Substitutions in an antibody Fv directed at an archaeal PRC-barrel domain-containing protein

Target (residues unprefixed): MLEEASELMGLQVYTSAGIYLGNVTNLVIDIDKKKVEGLFINETNPLLVEESKAVSVPFRWIQSIGDIIILRYFPKRVSSKKPAAKI

Starting Fv (chains H: and L:, each numbered sequentially): VH: EVQLVESGGGLVQPGGSLRLSCAASGFNISKYYMNWVRQAPGKGLEWVSYIELVLGDTYYADSVKGRFTISRDNAKNSLYLQMNSLRAEDTAVYYCAREPPPTEDRPPGLDLEYWGQGTLVTVSS VL: DIVMTQSPLSLPVTPGEPASISCRSSQSLLDSIGYELLDWYLQKPGQSPQLLIYLLSNRLSGVPDRFSGSGSGTDFTLKISRVEAEDVGVYYCMQSYHLLTFGQGTRLEIK

Predicted complex (target, then binder):
């Protein structure tokens, strides 16, 4: 779990439609529960996230982890003007 | 058709052990968060445990941590709850439950959309 | 852990009248992407629980539109605009922000 968490760093993240989102640059971890809460992606694909803003992707949105990370869900476009876009 | 069928409940003495099973059909258990929820007679719902789909990591309510173990067998498409060091307060109907499938319009959540019929565990001298 | 507190715990209603159930969390359920991680469940007598409303206000398919969920942050409400006999049962709110926690339940009965 925490050992496996270090293996997530730097992996490419793709939406279920195969669109590149960005690379994992940090993790959100609950140390007490030994749980990865989310993936932090500092620079995002501007086709998915306005102004290439950083996003935090909840772990529950992940479909699979291998050589790349594939999400089971991502909004079609994240706006910088709405609460979801401010992530 | 999604179906969840729990089994393995029964009468057990305090300090005893019991293993519950949840047979899943209509979906691949490895693709979803799977949960156990219990309900003591005449009482409310209490979440017990879940196993997540990606790494198979497991999480527990404080009331059962260290005594209960959730697991799955993907080949048998089944979820299990191993209950050790049972106490009278563990007496309950135990349900297995599954999250919804993700869709373009529905973000993934730990919503408990599908439920089994439950299996009764009685811990009594 | 996040504590979920429901009120009232018992709710007798006359058929055709509105009903309102309150749920309060010990901390905000708003996630970083803007979802309120709050569900409502109904357990009819002798049945397994069933999901009614997910992510604050979204009715599950087949749930009548007389049911509505609202709220924000820590205060949430389930409303039934006109109670029918089939609505009898125990209603639970549940948070999924950090693990899962149910409220105590509100027993809705026809008086």
């Amino acid at each position: 779990m925490l050992e496996e968490a270090s293996e997530l760093m730097g992996l490419q993240v793709y939406t279920s439609a195969g669109i590149y989102l960005g690379n994992v640059t940090n993790l959100v971890i609950d140390i007490d529960k030994k749980k990865v809460e989310g993936l932090f992606i500092n620079e995002t694909n501007p086709l998915l996230v306005e102004e290439s803003k950083a996003v935090s992707v909840p772990f529950r949105w992940i479909q699979s982890i291998g050589d790349i990370i594939i999400l089971r869900y991502f909004p079609k476009r994240v706006s910088s003007k709405k609460p979801a876009a401010k992530i | 058709e999604v179906q969840l069928v729990e089994s393995g409940g029964g009468l057990v003495q305090p300090g005893g052990s019991l293993r519950l099973s949840c047979a899943a059909s209509g979906f691949n258990i490895s693709k979803y968060y799977m949960n156990w929820v219990r309900q003591a007679p005449g009482k409310g719902l209490e979440w017990v445990s879940y196993i997540e789909l990606v790494l198979g990591d497991t999480y527990y309510a404080d009331s059962v941590k260290g005594r209960f173990t959730i697991s799955r067998d993907n080949a048998k498409n089944s979820l299990y709850l191993q209950m050790n060091s049972l106490r009278a307060e563990d007496t309950a109907v135990y349900y297995c439950a599954r999250e919804p499938p993700p869709t373009e319009d529905r973000p993934p959540g730990l919503d408990l959309e599908y439920w089994g019929q439950g299996t009764l565990v009685t811990v009594s001298s | 852990d996040i504590v979920m507190t429901q009120s009232p715990l018992s709710l007798p209603v006359t058929p055709g009248e509105p009903a309102s159930i309150s749920c309060r969390s010990s901390q905000s359920l708003l996630d970083s992407i803007g979802y309120e991680l709050l569900d409502w469940y109904l357990q009819k007598p002798g049945q397994s629980p069933q999901l009614l409303i997910y992510l604050l206000s979204n009715r599950l398919s087949g749930v009548p539109d007389r049911f509505s969920g609202s709220g924000s942050g820590t205060d949430f409400t389930l409303k039934i605009s006109r109670v029918e006999a089939e609505d009898v049962g125990v209603y639970y709110c549940m948070q999924s922000y950090h693990l899962l926690t149910f409220g105590q339940g509100t027993r809705l009965e026809i008086k």

All structures and binding outcomes here are computed predictions, and none has been measured.

1. With H:Y50->E/H:L53->I/H:Y59->E/H:P107->I, the modelled complex seems about as tightly bound as the starting design, which remains the running best. In CDR-H2, H:E50 loses the tyrosine's hydrogen bond to K35, while H:E59 replaces packing against that lysine with a salt bridge. H:I53 keeps R72 but loses Q63, and H:I107 in CDR-H3 adds W61 to its Y73 contact. These gains and losses may cancel.

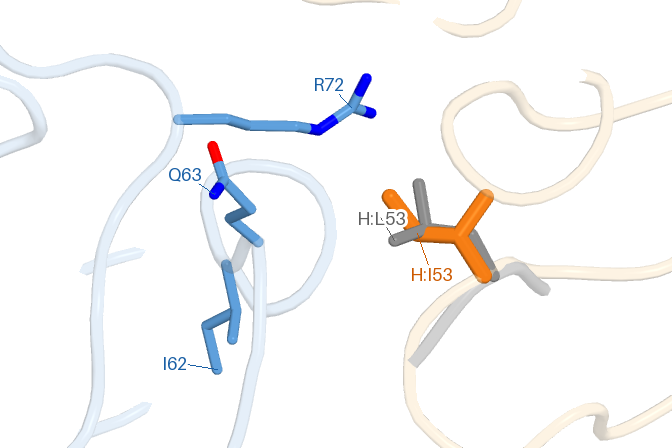
H:L53->I near I62, Q63 and R72, with the old side chain gray, the new one orange and target residues blue. Here and below, any dashes link polar atoms that lie close in one sampled model; the text counts only contacts that most of the models share.

2. H:D57->Q improves predicted binding and becomes the running best. The CDR-H2 aspartate rested against M1, whereas the longer, neutral glutamine hydrogen-bonds to the backbone of V36. The neighbouring H:T58 gains a backbone hydrogen bond to K35. Anchoring the loop to this target strand plausibly outweighs the light-chain contacts lost at P58 and K33.

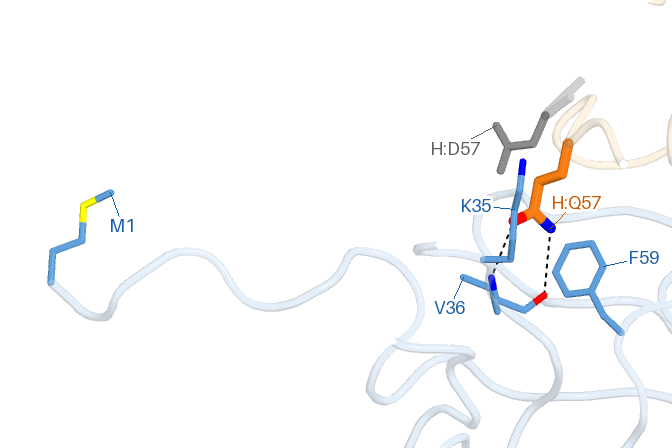
H:D57->Q with target residues M1, K35, V36 and F59.

3. For H:P100->M, predicted affinity rises, and the substitution is carried forward. Neither side chain at this CDR-H3 position makes a lasting contact with the target. Around R60, however, H:L110 gains packing and L:S96 gains a backbone hydrogen bond, while H:P108 loses its own. Removing the rigid proline may let the loop settle differently against this arginine.

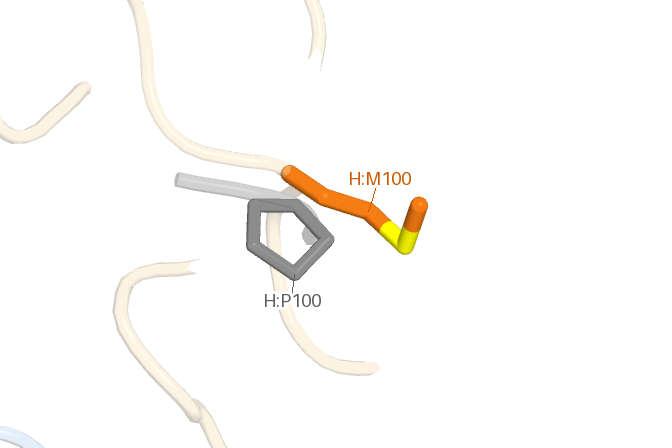
H:P100->M, with no target residue near enough to be drawn.

4. The H:L55->F/H:R106->S/L:I33->E/L:Y35->R variant is predicted to be far less able to bind and is discarded. In CDR-H2, H:F55 keeps the leucine's contacts with V36 and F59 and extends to M1, E4, A5 and L8. In CDR-L1, L:E33 retains W61 and pairs with K82 but gives up Y73 and P75, and L:R35 loses the tyrosine's slight contact with Y73. Position H:106 in CDR-H3 stays peripheral. Placing a charge against a largely nonpolar patch may be costly, although no substitution is isolated.

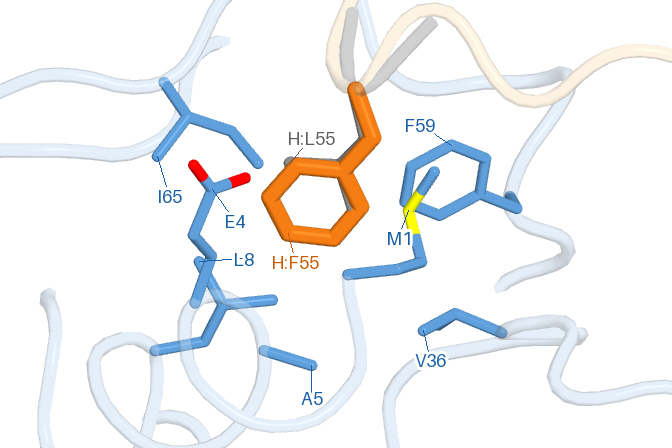
H:L55->F with M1, E4, A5, L8, V36, F59 and I65.

5. The H:L53->R/H:G56->L/H:D105->E/L:I33->T variant performs worse than the running best in the prediction and is dropped. H:R53 hydrogen-bonds to the backbone of I62 and Q63 but brings a positive charge close to R72, while nearby H:L56 finds no partner. In CDR-H3, H:E105 loses the aspartate's salt bridge to K76, and the smaller L:T33 keeps W61 without Y73 or P75. Charge repulsion and reduced packing are both possible causes.

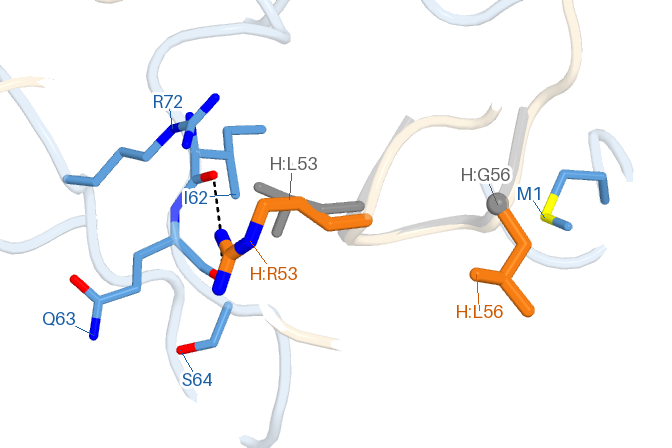
H:L53->R/H:G56->L near M1, I62, Q63, S64 and R72.

6. Carrying H:T103->V/H:R106->F/L:L37->Y/L:L99->T, the binder is predicted to outperform the running best and replaces it. In CDR-H3, H:V103 loses a marginal contact with Y73, and H:F106 grazes that residue as the arginine did. L:Y37 in CDR-L1 stays at the edge of R60, while L:T99 in CDR-L3 no longer reaches it. These contacts do not explain the gain, and no single substitution can be credited.

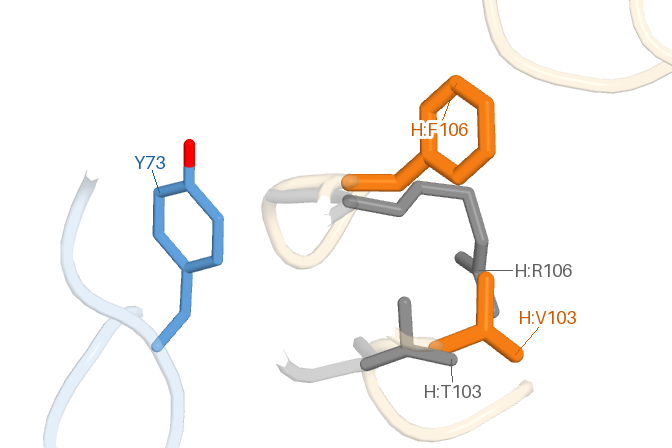
H:R106->F/H:T103->V near target residue Y73.

7. With H:L55->V/H:F106->K/H:P108->Y/H:L110->W, the modelled complex seems far more loosely bound, and the set is rejected. No reliable binding arrangement emerges, so the new contacts are unknown. Previously, H:L55 lay against V36 and F59, H:F106 skimmed Y73, H:L110 met R60, and H:P108 nestled among R60, W61, R72 and Y73. Large aromatics at the last two CDR-H3 positions may not fit, but the shortened H:55 or the added charge could also contribute.

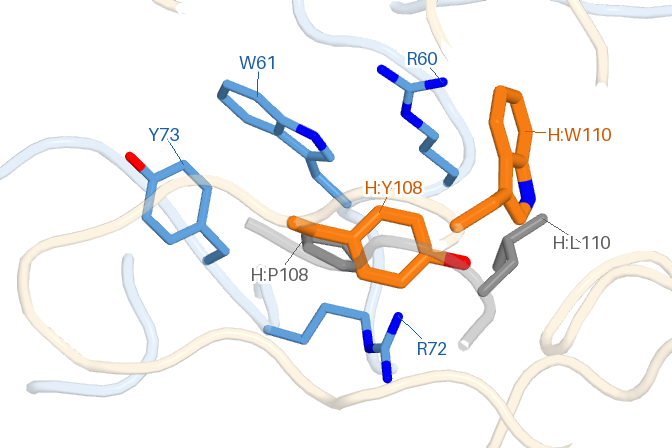
H:P108->Y/H:L110->W with R60, W61, R72 and Y73.

8. H:Y33->D weakens predicted binding and is not kept. The CDR-H1 tyrosine lay against both R60 and R72, whereas the aspartate forms a salt bridge with R72 alone. H:L53 also loses Q63 and R72, and the backbone hydrogen bond to R60 passes from L:S96 to H:P108. A broad ring seems to serve these two arginines better than a short acidic group.

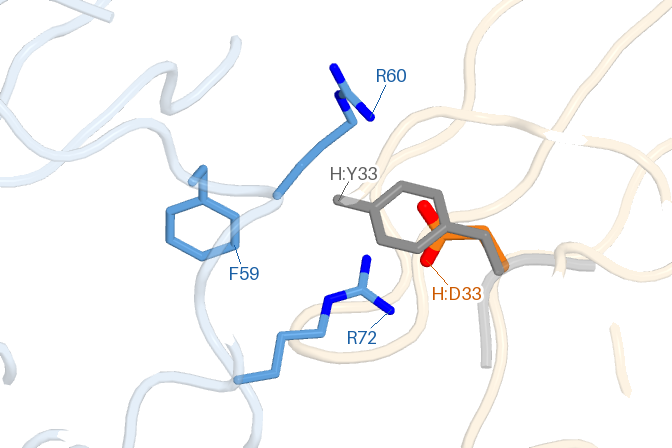
H:Y33->D near F59, R60 and R72.

9. For H:E99->Y, predicted affinity falls sharply, and the glutamate is retained. Its salt bridge from CDR-H3 to R72 gives way to a glancing tyrosine contact. H:Y33 also loses R72, and H:L53 loses both R72 and Q63. The glutamate probably offsets the arginine's charge and holds it where these neighbours can reach it.

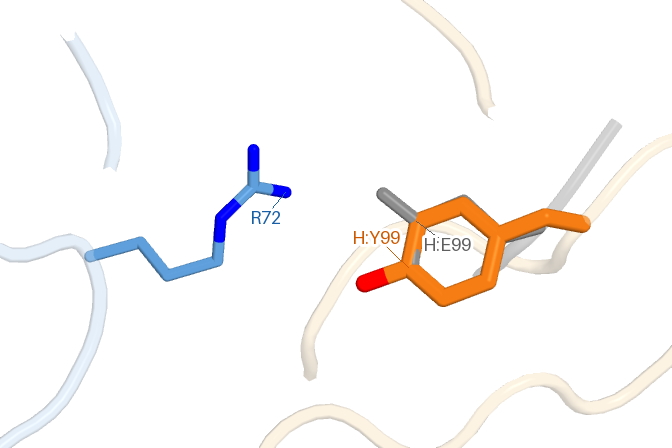
H:E99->Y beside target residue R72.

10. The H:L55->W variant is expected to bind about as well as the running best, which stands. Tryptophan keeps V36 and F59 and adds M1, E4, L8 and I65, while H:Q57 loses its packing against V36. The site evidently has room for a large ring, though the broader contact brings no predicted benefit. Bulk at H:55 is therefore an unlikely explanation for step 4.

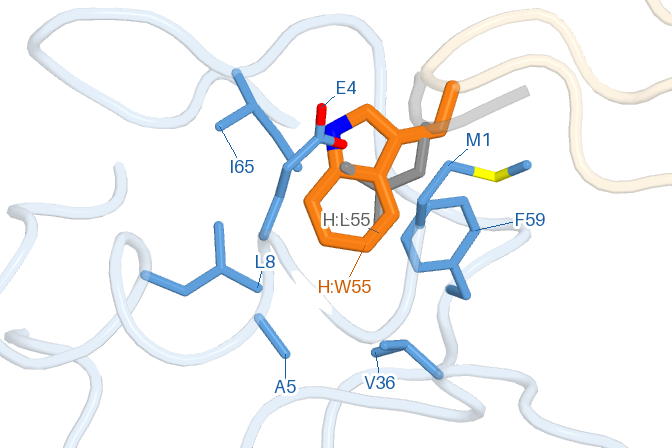
H:L55->W with M1, E4, A5, L8, V36, F59 and I65.

11. The H:Y33->H/H:L53->F/H:Q57->L/L:S96->G variant performs far worse than the running best in the prediction and is set aside. Histidine at H:33 hydrogen-bonds to R72 but lacks the tyrosine's packing against both arginines. H:F53 keeps Q63 and R72. H:L57, whose side chain cannot hydrogen-bond, leaves V36 for M1 and F59, and H:V54 loses F59. In CDR-L3, L:G96 loses the backbone bond to R60, although H:P108 gains one. The changes at H:33 and H:57 are plausible contributors given steps 8 and 2, but neither is isolated.

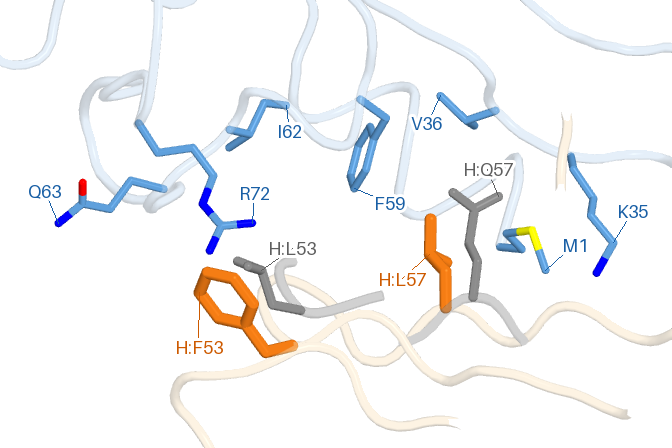
H:Q57->L/H:L53->F near K35, V36, F59, Q63 and R72.

12. Carrying H:K31->H, the binder matches the running best in predicted binding, so the lysine stays. This CDR-H1 position goes from brushing Q63 to making a backbone hydrogen bond with it. The bond may add little because water can satisfy the same groups at the rim of an interface.

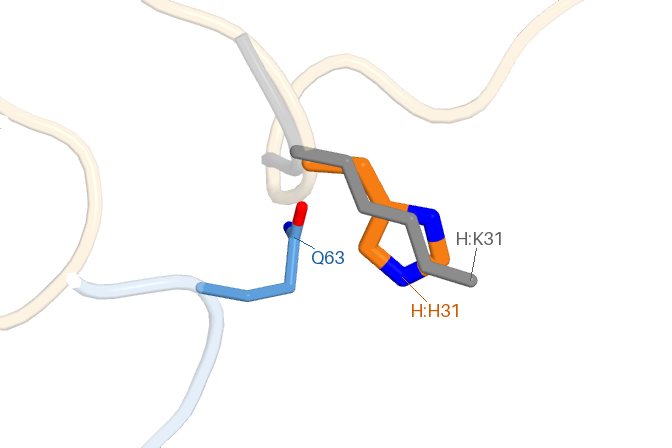
H:K31->H beside target residue Q63.

13. With H:G56->D, the modelled complex seems just as tightly bound, and the running best is unchanged. Neither glycine nor aspartate engages the target from this CDR-H2 position. H:L53 loses its contact with R72 without evident cost, suggesting that this contact alone is not decisive.

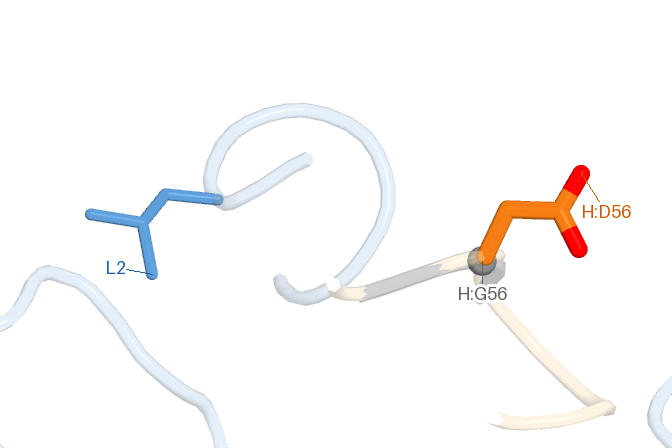
H:G56->D near target residue L2.

14. H:K31->R leaves predicted binding about level and is not adopted. Where lysine only grazed Q63, arginine lies against it and makes a backbone hydrogen bond. Together with step 12, this suggests that closer contact with Q63 from here offers little.

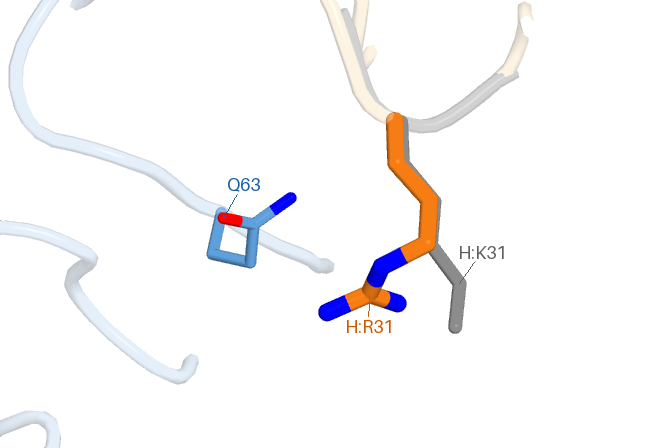
H:K31->R beside target residue Q63.

15. For H:E99->W/H:E104->L/L:I33->L/L:Y37->F, predicted affinity drops steeply, and the set is discarded. H:W99 rests against R72 but cannot form the salt bridge, and H:Y33 again loses that arginine. L:L33 keeps W61 but loses Y73 and A84. H:L104 in CDR-H3 trades a faint contact with K76 for one with S16, and L:F37 remains marginal to R60. Step 9 makes the missing glutamate at H:99 the leading suspect, and gains elsewhere, including a hydrogen bond from L:H98 to K33, do not compensate.

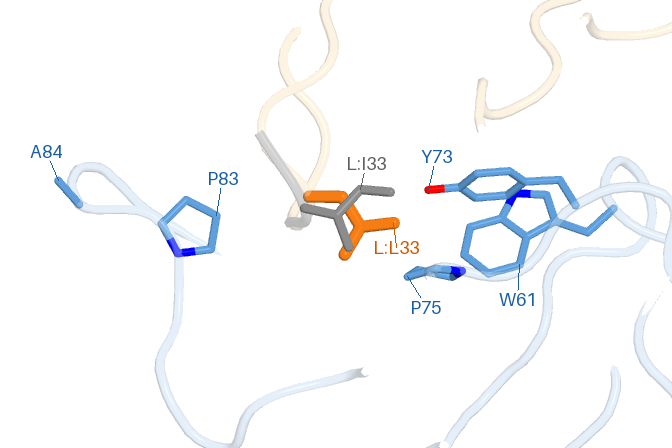
L:I33->L with W61, Y73, P75, P83 and A84.

16. The H:D105->E variant is predicted to be about as able to bind as the running best, which is retained. The longer acid loses the salt bridge to K76 and only skims Y73. That ion pair therefore seems dispensable, and the decline in step 5 more likely arose from the other substitutions.

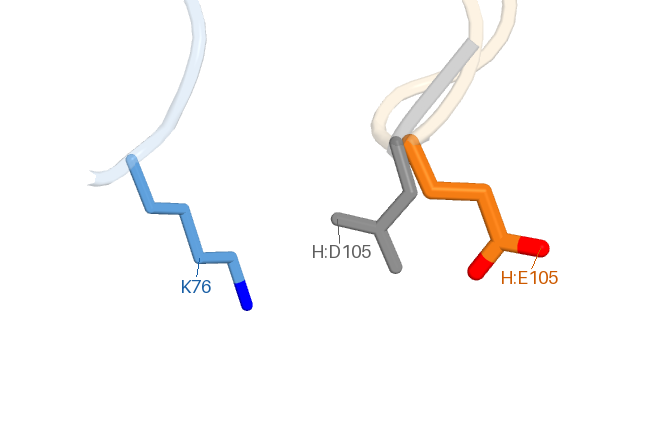
H:D105->E near target residue K76.

17. The H:E52->N/H:E99->R/H:P107->L/L:I33->M variant performs far worse than the running best in the prediction and is rejected. H:R99 hydrogen-bonds to the backbone of R60 but replaces the salt bridge with a like charge beside R72, from which H:Y33 and H:L53 both separate. H:N52 in CDR-H2 largely loses F59, and H:L107 loses Y73. L:M33 keeps W61 but exchanges Y73 and A84 for P75 and A85. The charge reversal fits the earlier results at H:99, although the other losses may add to it.

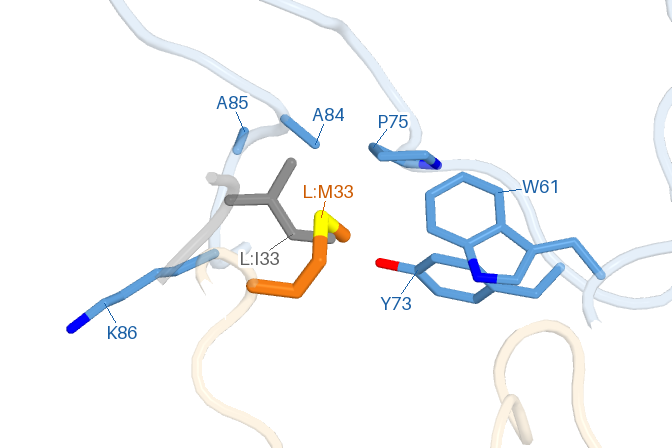
L:I33->M with W61, Y73, P75, A84, A85 and K86.

The best design overall dates from step 6 and carries H:D57->Q/H:P100->M/H:T103->V/H:R106->F/L:L37->Y/L:L99->T. It is predicted to bind far better than the starting design, with a confidently modelled interface.

Final Fv: VH: EVQLVESGGGLVQPGGSLRLSCAASGFNISKYYMNWVRQAPGKGLEWVSYIELVLGQTYYADSVKGRFTISRDNAKNSLYLQMNSLRAEDTAVYYCAREMPPVEDFPPGLDLEYWGQGTLVTVSS VL: DIVMTQSPLSLPVTPGEPASISCRSSQSLLDSIGYEYLDWYLQKPGQSPQLLIYLLSNRLSGVPDRFSGSGSGTDFTLKISRVEAEDVGVYYCMQSYHTLTFGQGTRLEIK

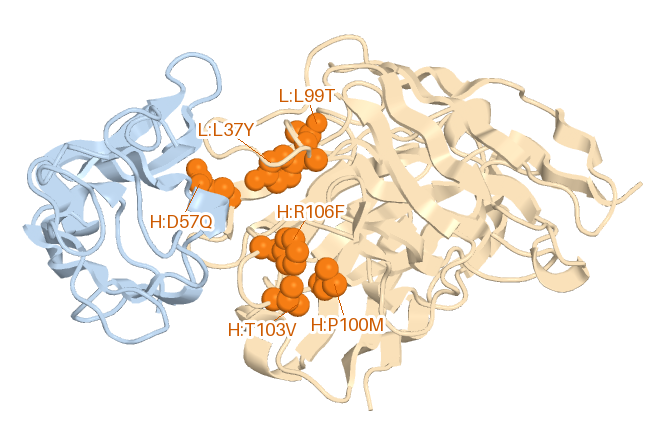
The whole final complex, with the target pale blue, the binder pale orange and side chains that differ from the start as orange spheres.

The predictions favor a binder organized around the target's R72 and R60. The clearest preferences, each supported by a single substitution, are glutamate at H:99 to pair with R72, tyrosine at H:33 to span both arginines, and glutamine at H:57 to bond with the V36 backbone. Methionine is also preferred over proline at H:100, apparently through an indirect effect on CDR-H3.

Nonpolar side chains complete the modelled interface. H:V54 and H:L55 cover the F59 region, where H:55 also accepts tryptophan. H:P108 and L:I33 meet W61 and Y73, and H:L110 meets R60. Replacements at H:108, H:110 and L:33 appear only in combinations with weaker predicted binding, so the case for keeping those residues is suggestive.

The predictions argue against removing the acid at H:99 or trading the ring at H:33 for aspartate, and less directly against placing positive charge near R72 or crowding the CDR-H3 contact. The substitutions tried alone at H:31, H:56 and H:105 make little difference, and an added contact or salt bridge does not by itself improve predicted binding.